Interviewer: The target is a DksA C4-type domain-containing protein from Streptomyces: MNDLPPDLPRLTVLETYLDLQLRAVRRSIAELQHPPVSPAAEAWTLERIRTDPQRPLGRLHRSTCHLSSGPTLNRMEARLALREPGIEPCTGCLPEEGLRE

The starting nanobody, numbered sequentially rather than by an antibody scheme, is: QVQLVESGGGLVQAGGSLRLSCAASGRTVSTYTIGWFRQAQGKEREFVATINSIGGSTYYTNSVKGRFTISRDDATNTVYLQMNSLKPEDTAIYYCAATSTSSFVWTLFPDEYDYWGQGTQVTVSS

In silico complex, binder last:
Amino acid sequence: MNDLPPDLPRLTVLETYLDLQLRAVRRSIAELQHPPVSPAAEAWTLERIRTDPQRPLGRLHRSTCHLSSGPTLNRMEARLALREPGIEPCTGCLPEEGLRE
Amino acid sequence: QVQLVESGGGLVQAGGSLRLSCAASGRTVSTYTIGWFRQAQGKEREFVATINSIGGSTYYTNSVKGRFTISRDDATNTVYLQMNSLKPEDTAIYYCAATSTSSFVWTLFPDEYDYWGQGTQVTVSS
């Protein structure tokens, strides 16, 4: 059972709209599958500096940093991590430069 | 206080699958962030996956993304770790743990977890 309009003019308009939406979806999928800049080379790590649960301190590194340690984060996770109180970027590898909007 | 018991470990060939269970008692599991950690022989305990108490959002260490899935069943008060496409490097003792913190950043570290299960061995042969 479908709720499509029964007339050719409205079906043609709907076809055009759906085609444009499908093209937009396909472009978004392609960008997520093949990001234009550097998906695999840009990974981050999160180092725990202070384990005191009342005053936790951690440091974000690029995965290529020689001081790098801890769990690996993707770009979105690293951006979220920098919002957390107690997380600071490593001054040696400047991880925030790869995370700019 | 919550008590956690893991089950479902065992020996499996590479490419196989296992599902680990973390049965909680004493408190409702949904009030905690539940994390799975693993410790291979001679190594430190490392983060595998977490499911947040609020919203049920999940995070995975990179080496298991796309292969492991964490889930929660509130009706049975149990958290699961579905492990597919297993590799020999996945061999470890797997622990589930609970914390009241909901910040994803800190749930990646074992020091944030107050309650731990005893662990279940997973061995992946080549």

Designer: Every structure here, and every gain, loss or neutral effect, is a computational estimate rather than a measurement.

Interviewer: What does p.Ser103Asp + p.Phe109Pro do in the binder's CDR3 loop?

Designer: It scores below the starting design, our parent. Ser103 hydrogen-bonds to the target's Glu84, and Phe109 rests against the target's Leu46, Arg48 and Pro71. Aspartate may repel Glu84 and proline removes an aromatic ring, but the complex cannot be modelled reliably, and neither change can be singled out.

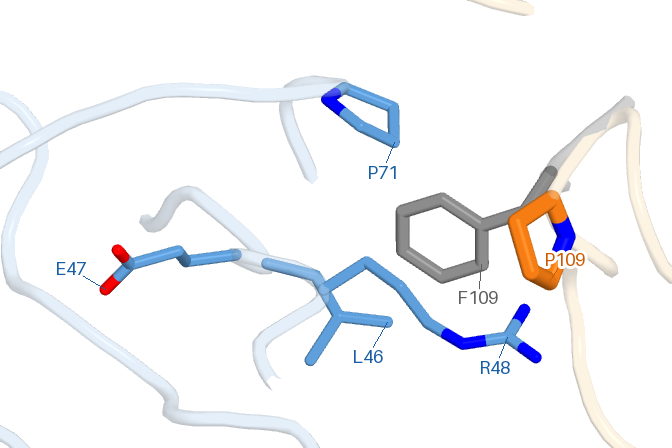
The p.Phe109Pro change, overlaid on the parent's pose near target Leu46, Arg48 and Pro71, with the old side chain gray, the new one orange and target residues blue. In every panel, a dashed line is a polar contact in that particular model; the text goes by what most predictions agree on, which may be fewer bonds.

Interviewer: And p.Leu108Val, in the same loop?

Designer: The calculation disfavors it. Leu108 lies against the target's Pro71. Valine is a carbon shorter and may not reach, though its placement is uncertain.

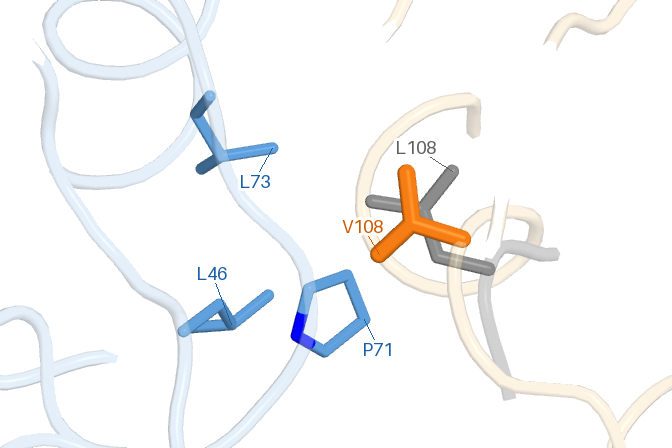
The p.Leu108Val change beside target Leu46, Pro71 and Leu73.

Interviewer: What about p.Phe109Thr alone?

Designer: It is predicted to bind more weakly. A small, polar threonine probably cannot cover the target's Leu46, Arg48 and Pro71 as the ring does. Without a dependable model of the complex, that remains an inference.

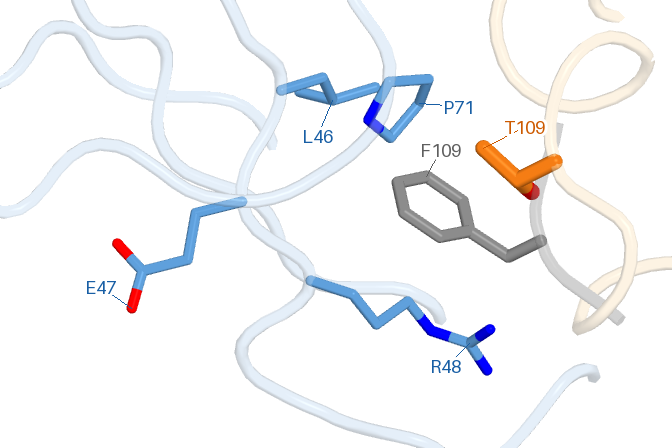
The p.Phe109Thr change near target Leu46, Arg48 and Pro71.

Interviewer: How does p.Tyr59Arg + p.Glu112Arg fare?

Designer: About level with the parent, which stays. In CDR2, Arg59 replaces tyrosine's packing on the target's Glu77 with a salt bridge, while the binder's Lys65 loses its own bridge there. In CDR3, Arg112 gives up a salt bridge to the target's Arg48 and lies against that like charge, while the binder's Asp111 takes over the pairing. The gains and losses may cancel.

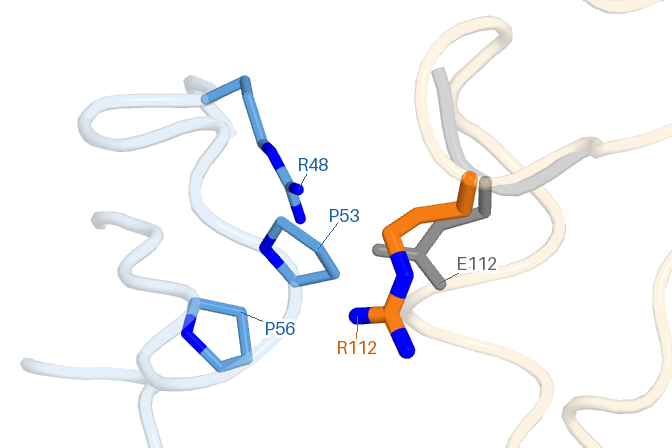
The p.Glu112Arg change beside target Arg48, Pro53 and Pro56.

Interviewer: And p.Glu112Leu?

Designer: That is predicted to stabilize the complex, and it becomes the parent. Leu112 packs against the target's Arg48, which the binder's Trp106 no longer touches, and Asp111 again inherits the salt bridge. Arginine has a hydrocarbon stem beneath its charged tip, so a nonpolar residue and an acid may suit it well together.

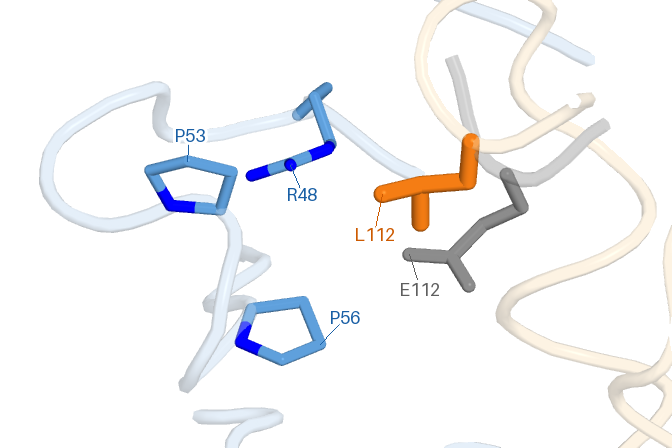
The p.Glu112Leu change beside target Arg48, Pro53 and Pro56.

Interviewer: What happens with p.Ser102Arg + p.Val105Pro, both in CDR3?

Designer: The pair scores above the parent and is carried forward. Ser102 has no lasting contact, whereas Arg102 hydrogen-bonds to the backbone of the target's Pro53 and leans on Pro56. Pro105 keeps valine's contacts with the target's Leu46, Ala81, Glu84 and Ile87, and may stiffen the loop. The binder's Phe104 now reaches target Ala81 and Trp106 reaches target Gly58, though Ser103 loses its hydrogen bond. Either change, or both, could be responsible.

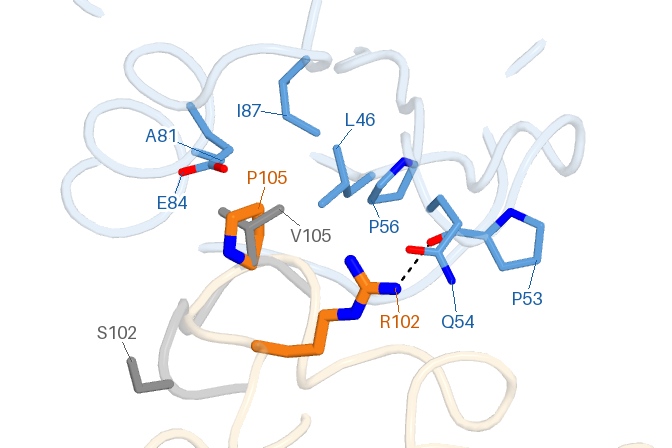
The p.Val105Pro and p.Ser102Arg changes among target Leu46, Pro53, Pro56, Ala81, Glu84 and Ile87.

Interviewer: What about p.Pro105Val + p.Phe109Met?

Designer: It is strongly disfavored by the calculation. Pro105 and Phe109 both rest on the target's Leu46, and with both replaced, no trustworthy binding arrangement emerges. Valine fits in earlier designs, which casts suspicion on swapping a flat ring for flexible methionine, but losing proline may matter too.

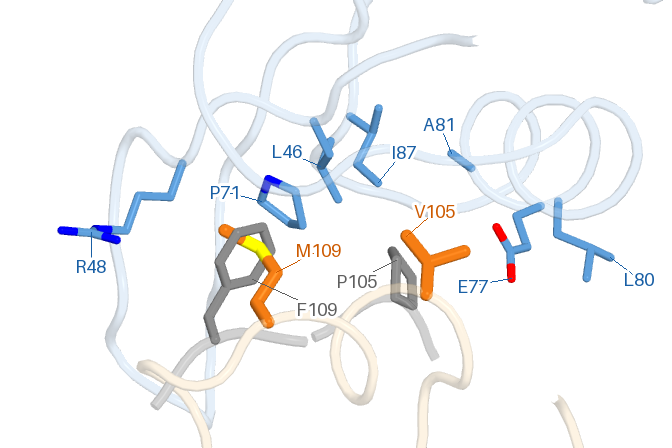
The p.Pro105Val and p.Phe109Met changes near target Leu46, Arg48, Pro71, Ala81 and Ile87.

Interviewer: And p.Tyr59Asn + p.Asp111Ala?

Designer: Together they are expected to hurt. Asn59 trades packing on the target's Glu77 for a hydrogen bond. Ala111 loses aspartate's salt bridges to the target's Arg48 and Arg50, and only grazes Arg48. The missing charge looks the likelier cause, though this design cannot separate the two.

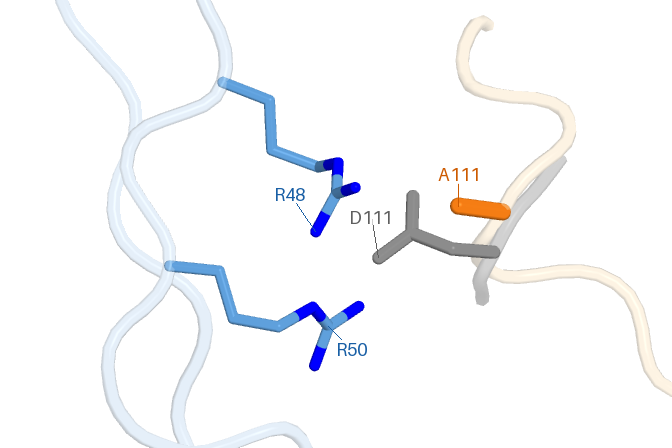
The p.Asp111Ala change beside target Arg48 and Arg50.

Interviewer: What does p.Pro105Gly do?

Designer: It is predicted to bind much more weakly. Proline fills the space among the target's Leu46, Ala81, Glu84 and Ile87, while glycine just brushes Leu46 and Ile87. The binder's Phe104 loses target Ala81, and Trp106 shifts its hydrogen bond from target Glu84 to the Pro85 backbone. Leu112 gains target Pro53, but that apparently cannot offset an empty space and a looser loop.

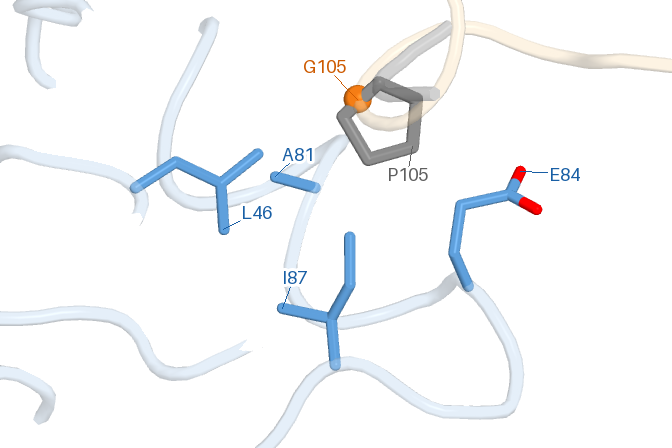
The p.Pro105Gly change among target Leu46, Ala81, Glu84 and Ile87.

Interviewer: How about p.Tyr59Asn by itself?

Designer: The calculation is essentially indifferent, so the parent keeps tyrosine. A hydrogen bond to the target's Glu77 seems a fair exchange for ring packing. This points to p.Asp111Ala as the costly half of the earlier pair.

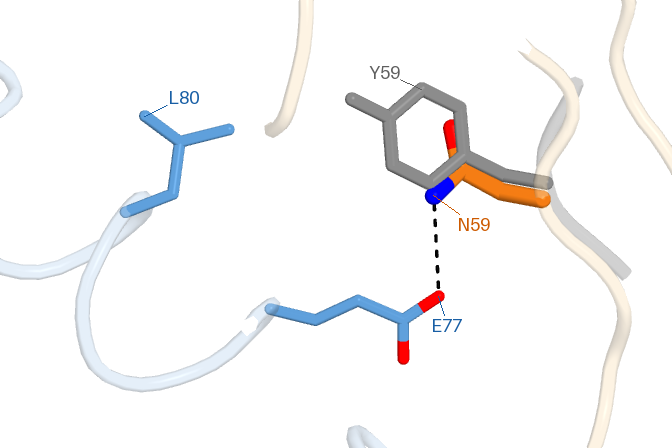
The p.Tyr59Asn change beside target Glu77 and Leu80.

Interviewer: And p.Arg102Trp?

Designer: It scores about the same as the parent, and arginine stays. Tryptophan loses the hydrogen bond to the target's Pro53 backbone but still lies against Pro56. Aromatic rings pack well on proline, which may make up the difference.

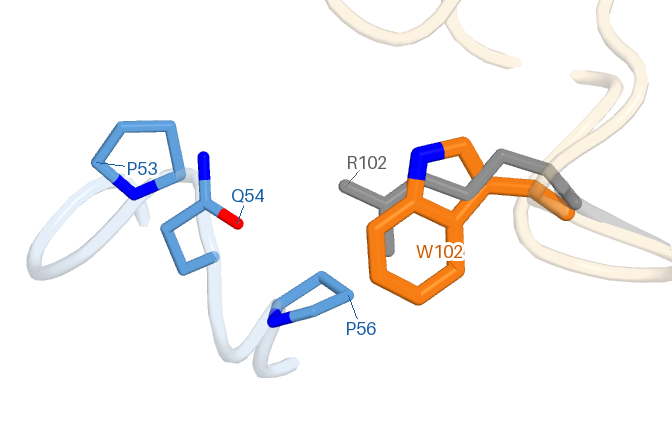
The p.Arg102Trp change beside target Pro53, Gln54 and Pro56.

Interviewer: What about p.Tyr59Lys?

Designer: Tighter binding is predicted, making this the new parent. Lysine packs against Glu77 in the target's helix, as tyrosine does, and adds both a salt bridge to it and a hydrogen bond to the target's Thr72 backbone. Its flexible chain and charged tip seem to serve both partners, although the binder's Phe104 slips away from target Ala81.

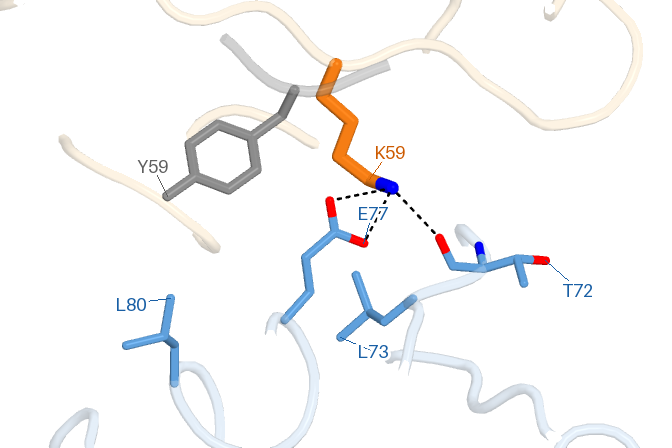
The p.Tyr59Lys change beside target Thr72, Leu73 and Glu77.

Interviewer: How does p.Lys59Arg + p.Leu112Ile compare?

Designer: It scores far below the parent. Arg59 keeps the salt bridge to the target's Glu77 but loses the packing there and the Thr72 hydrogen bond. Ile112 hardly meets the target's Arg48, whereas leucine covers Arg48 and Pro56. The binder's Arg102 and Phe104 regain target Pro56 and Ala81 respectively, apparently to little avail. Both changes look conservative, yet each sheds contacts.

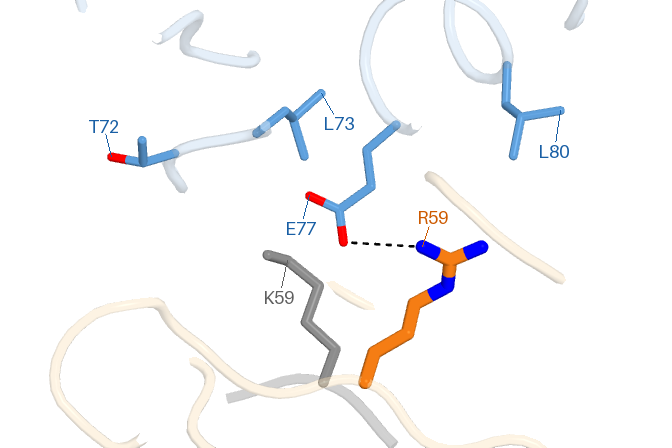
The p.Lys59Arg change beside target Thr72, Leu73 and Glu77.

Interviewer: And p.Phe104Gly + p.Phe109His, in CDR3?

Designer: They are predicted to destabilize the complex severely. Glycine removes the ring lying on the target's Leu73, Glu77 and Leu80, and histidine puts a smaller, polar ring where Phe109 meets Leu46, Arg48 and Pro71. Weakening both hydrophobic patches is a plausible cause, but the modelled complex is too uncertain to show it.

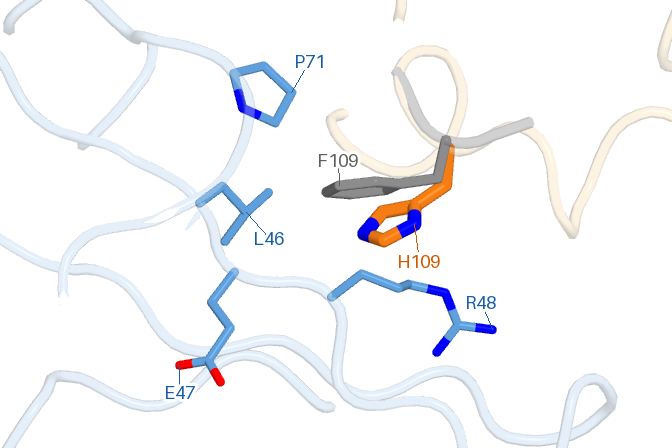
The p.Phe109His change, overlaid on the parent's pose near target Leu46, Arg48 and Pro71.

Interviewer: What about p.Phe104His + p.Phe109Trp?

Designer: The calculation disfavors this pair. His104 still touches the target's Glu77 and Leu80 and hydrogen-bonds to the Glu77 backbone, but loses Leu73. Trp109 keeps phenylalanine's partners, and the binder's Leu112 gains target Pro53. Polarity at 104 or bulk at 109 could be the cost; the contacts do not settle it.

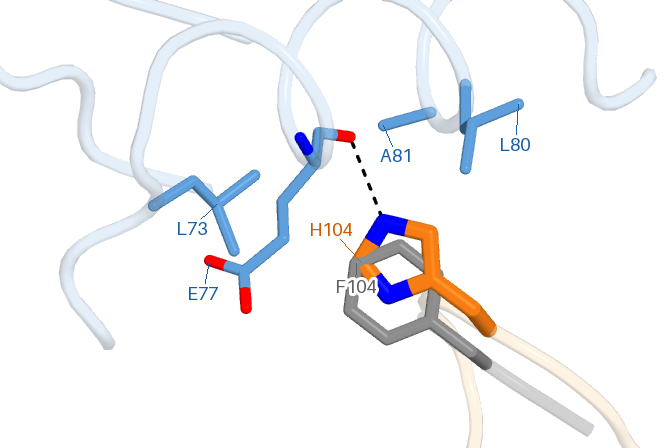
The p.Phe104His change beside target Leu73, Glu77 and Leu80.

Interviewer: And p.Leu112Ile on its own?

Designer: It is expected to hurt. Isoleucine branches nearer the backbone than leucine, which may be why it only skims the target's Arg48 and leaves Pro56 to the binder's Arg102. The drop is smaller than with p.Lys59Arg included, suggesting that arginine at 59 carries its own cost.

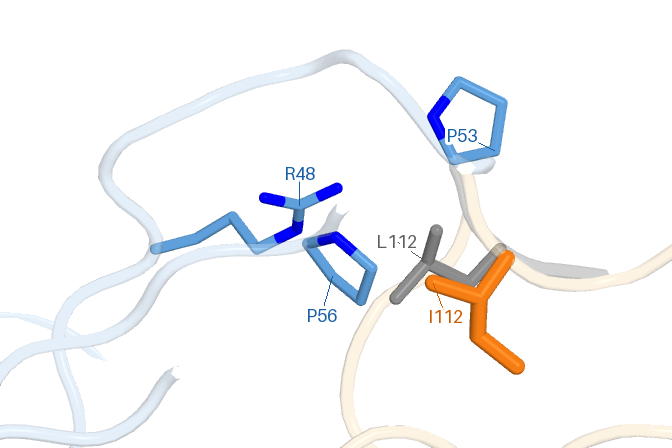
The p.Leu112Ile change beside target Arg48, Pro53 and Pro56.

Interviewer: What does p.Arg102Leu do?

Designer: Binding is predicted to be weaker. The hydrogen bond to the target's Pro53 backbone disappears and leucine finds no stable partner, although the binder's Leu112 picks up Pro53. Unlike arginine or tryptophan, leucine may be too short to reach this target loop.

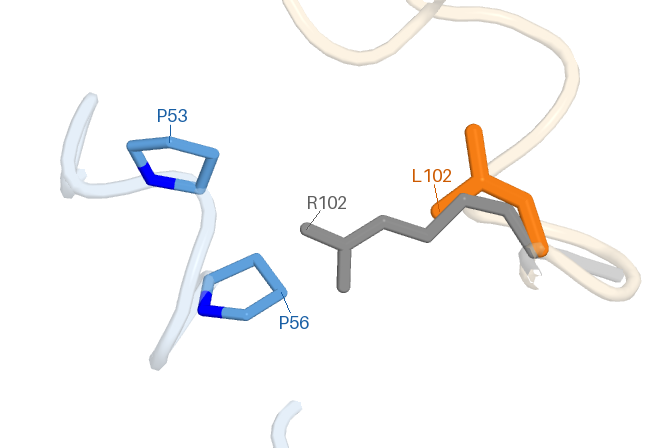
The p.Arg102Leu change beside target Pro53 and Pro56.

Interviewer: And p.Asp111Tyr?

Designer: It scores below the parent. Tyrosine packs against the target's Arg48, Thr51 and Pro53 and hydrogen-bonds to the Arg50 backbone, but the salt bridge to Arg48 is gone. The binder's Leu112 also trades target Arg48 and Pro56 for Pro53. As with alanine, losing the acid seems costly, even with broader contact in its place.

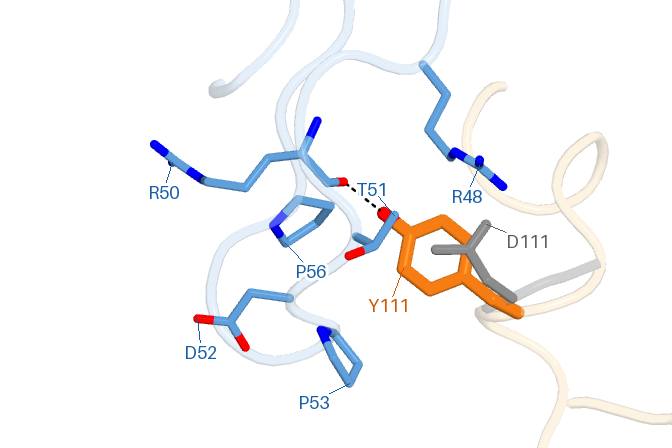
The p.Asp111Tyr change beside target Arg48, Arg50, Thr51 and Pro53.

Interviewer: How about p.Leu112His?

Designer: The calculation disfavors it. Histidine keeps the target's Pro56 but loses Arg48. As with isoleucine, leaving that arginine's stem poorly covered may be the problem.

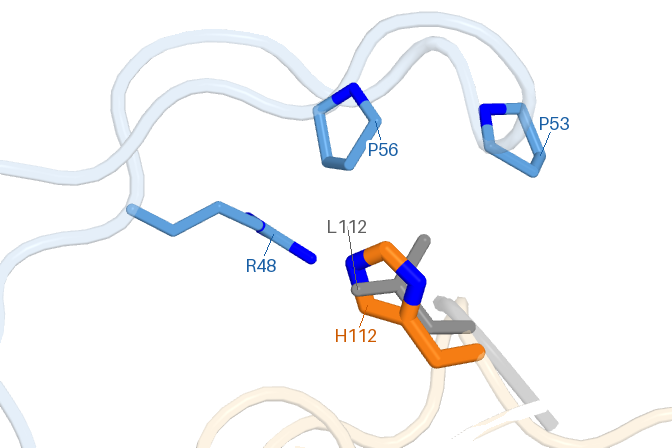
The p.Leu112His change beside target Arg48, Pro53 and Pro56.

Interviewer: Which design is best overall?

Designer: The one carrying p.Tyr59Lys + p.Ser102Arg + p.Val105Pro + p.Glu112Leu. It scores far above the starting nanobody, and its interface is modelled with confidence. Its sequence is: QVQLVESGGGLVQAGGSLRLSCAASGRTVSTYTIGWFRQAQGKEREFVATINSIGGSTKYTNSVKGRFTISRDDATNTVYLQMNSLKPEDTAIYYCAATSTRSFPWTLFPDLYDYWGQGTQVTVSS

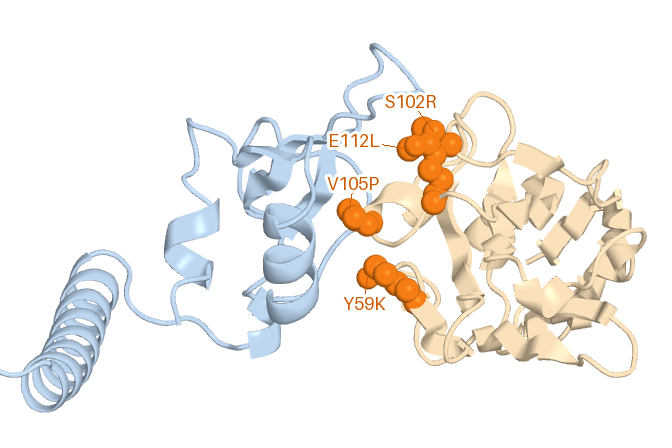
The whole final complex, with the target pale blue, the binder pale orange and side chains that differ from the start as orange spheres.

Interviewer: So what does this target want from a binder?

Designer: The predictions favor a largely hydrophobic CDR3. Phe104 covers the target's Leu73, Glu77 and Leu80, Pro105 nestles among Leu46, Ala81 and Ile87, Leu108 reaches Pro71, and Phe109 spans Leu46, Arg48 and Pro71. The binder's Trp106, never varied, lies along target Pro56 to Gly58 and hydrogen-bonds to Glu84.

Around that core, they favor an acid at 111 and leucine at 112, sharing the target's Arg48. Lysine at 59 engages target Glu77 and Thr72, and a long side chain at 102, arginine or tryptophan, reaches the target's Pro53 to Pro56 loop. In the framework, the binder's Glu44 pairs with target Arg50 and Asn62 touches Thr72, both untested.

They disfavor glycine at 105, smaller residues at 108 or 109, leucine at 102 and losing the acid at 111. Even close substitutes, such as isoleucine at 112 and probably arginine for lysine at 59, are expected to hurt, so shape appears to matter here alongside charge and hydrophobicity.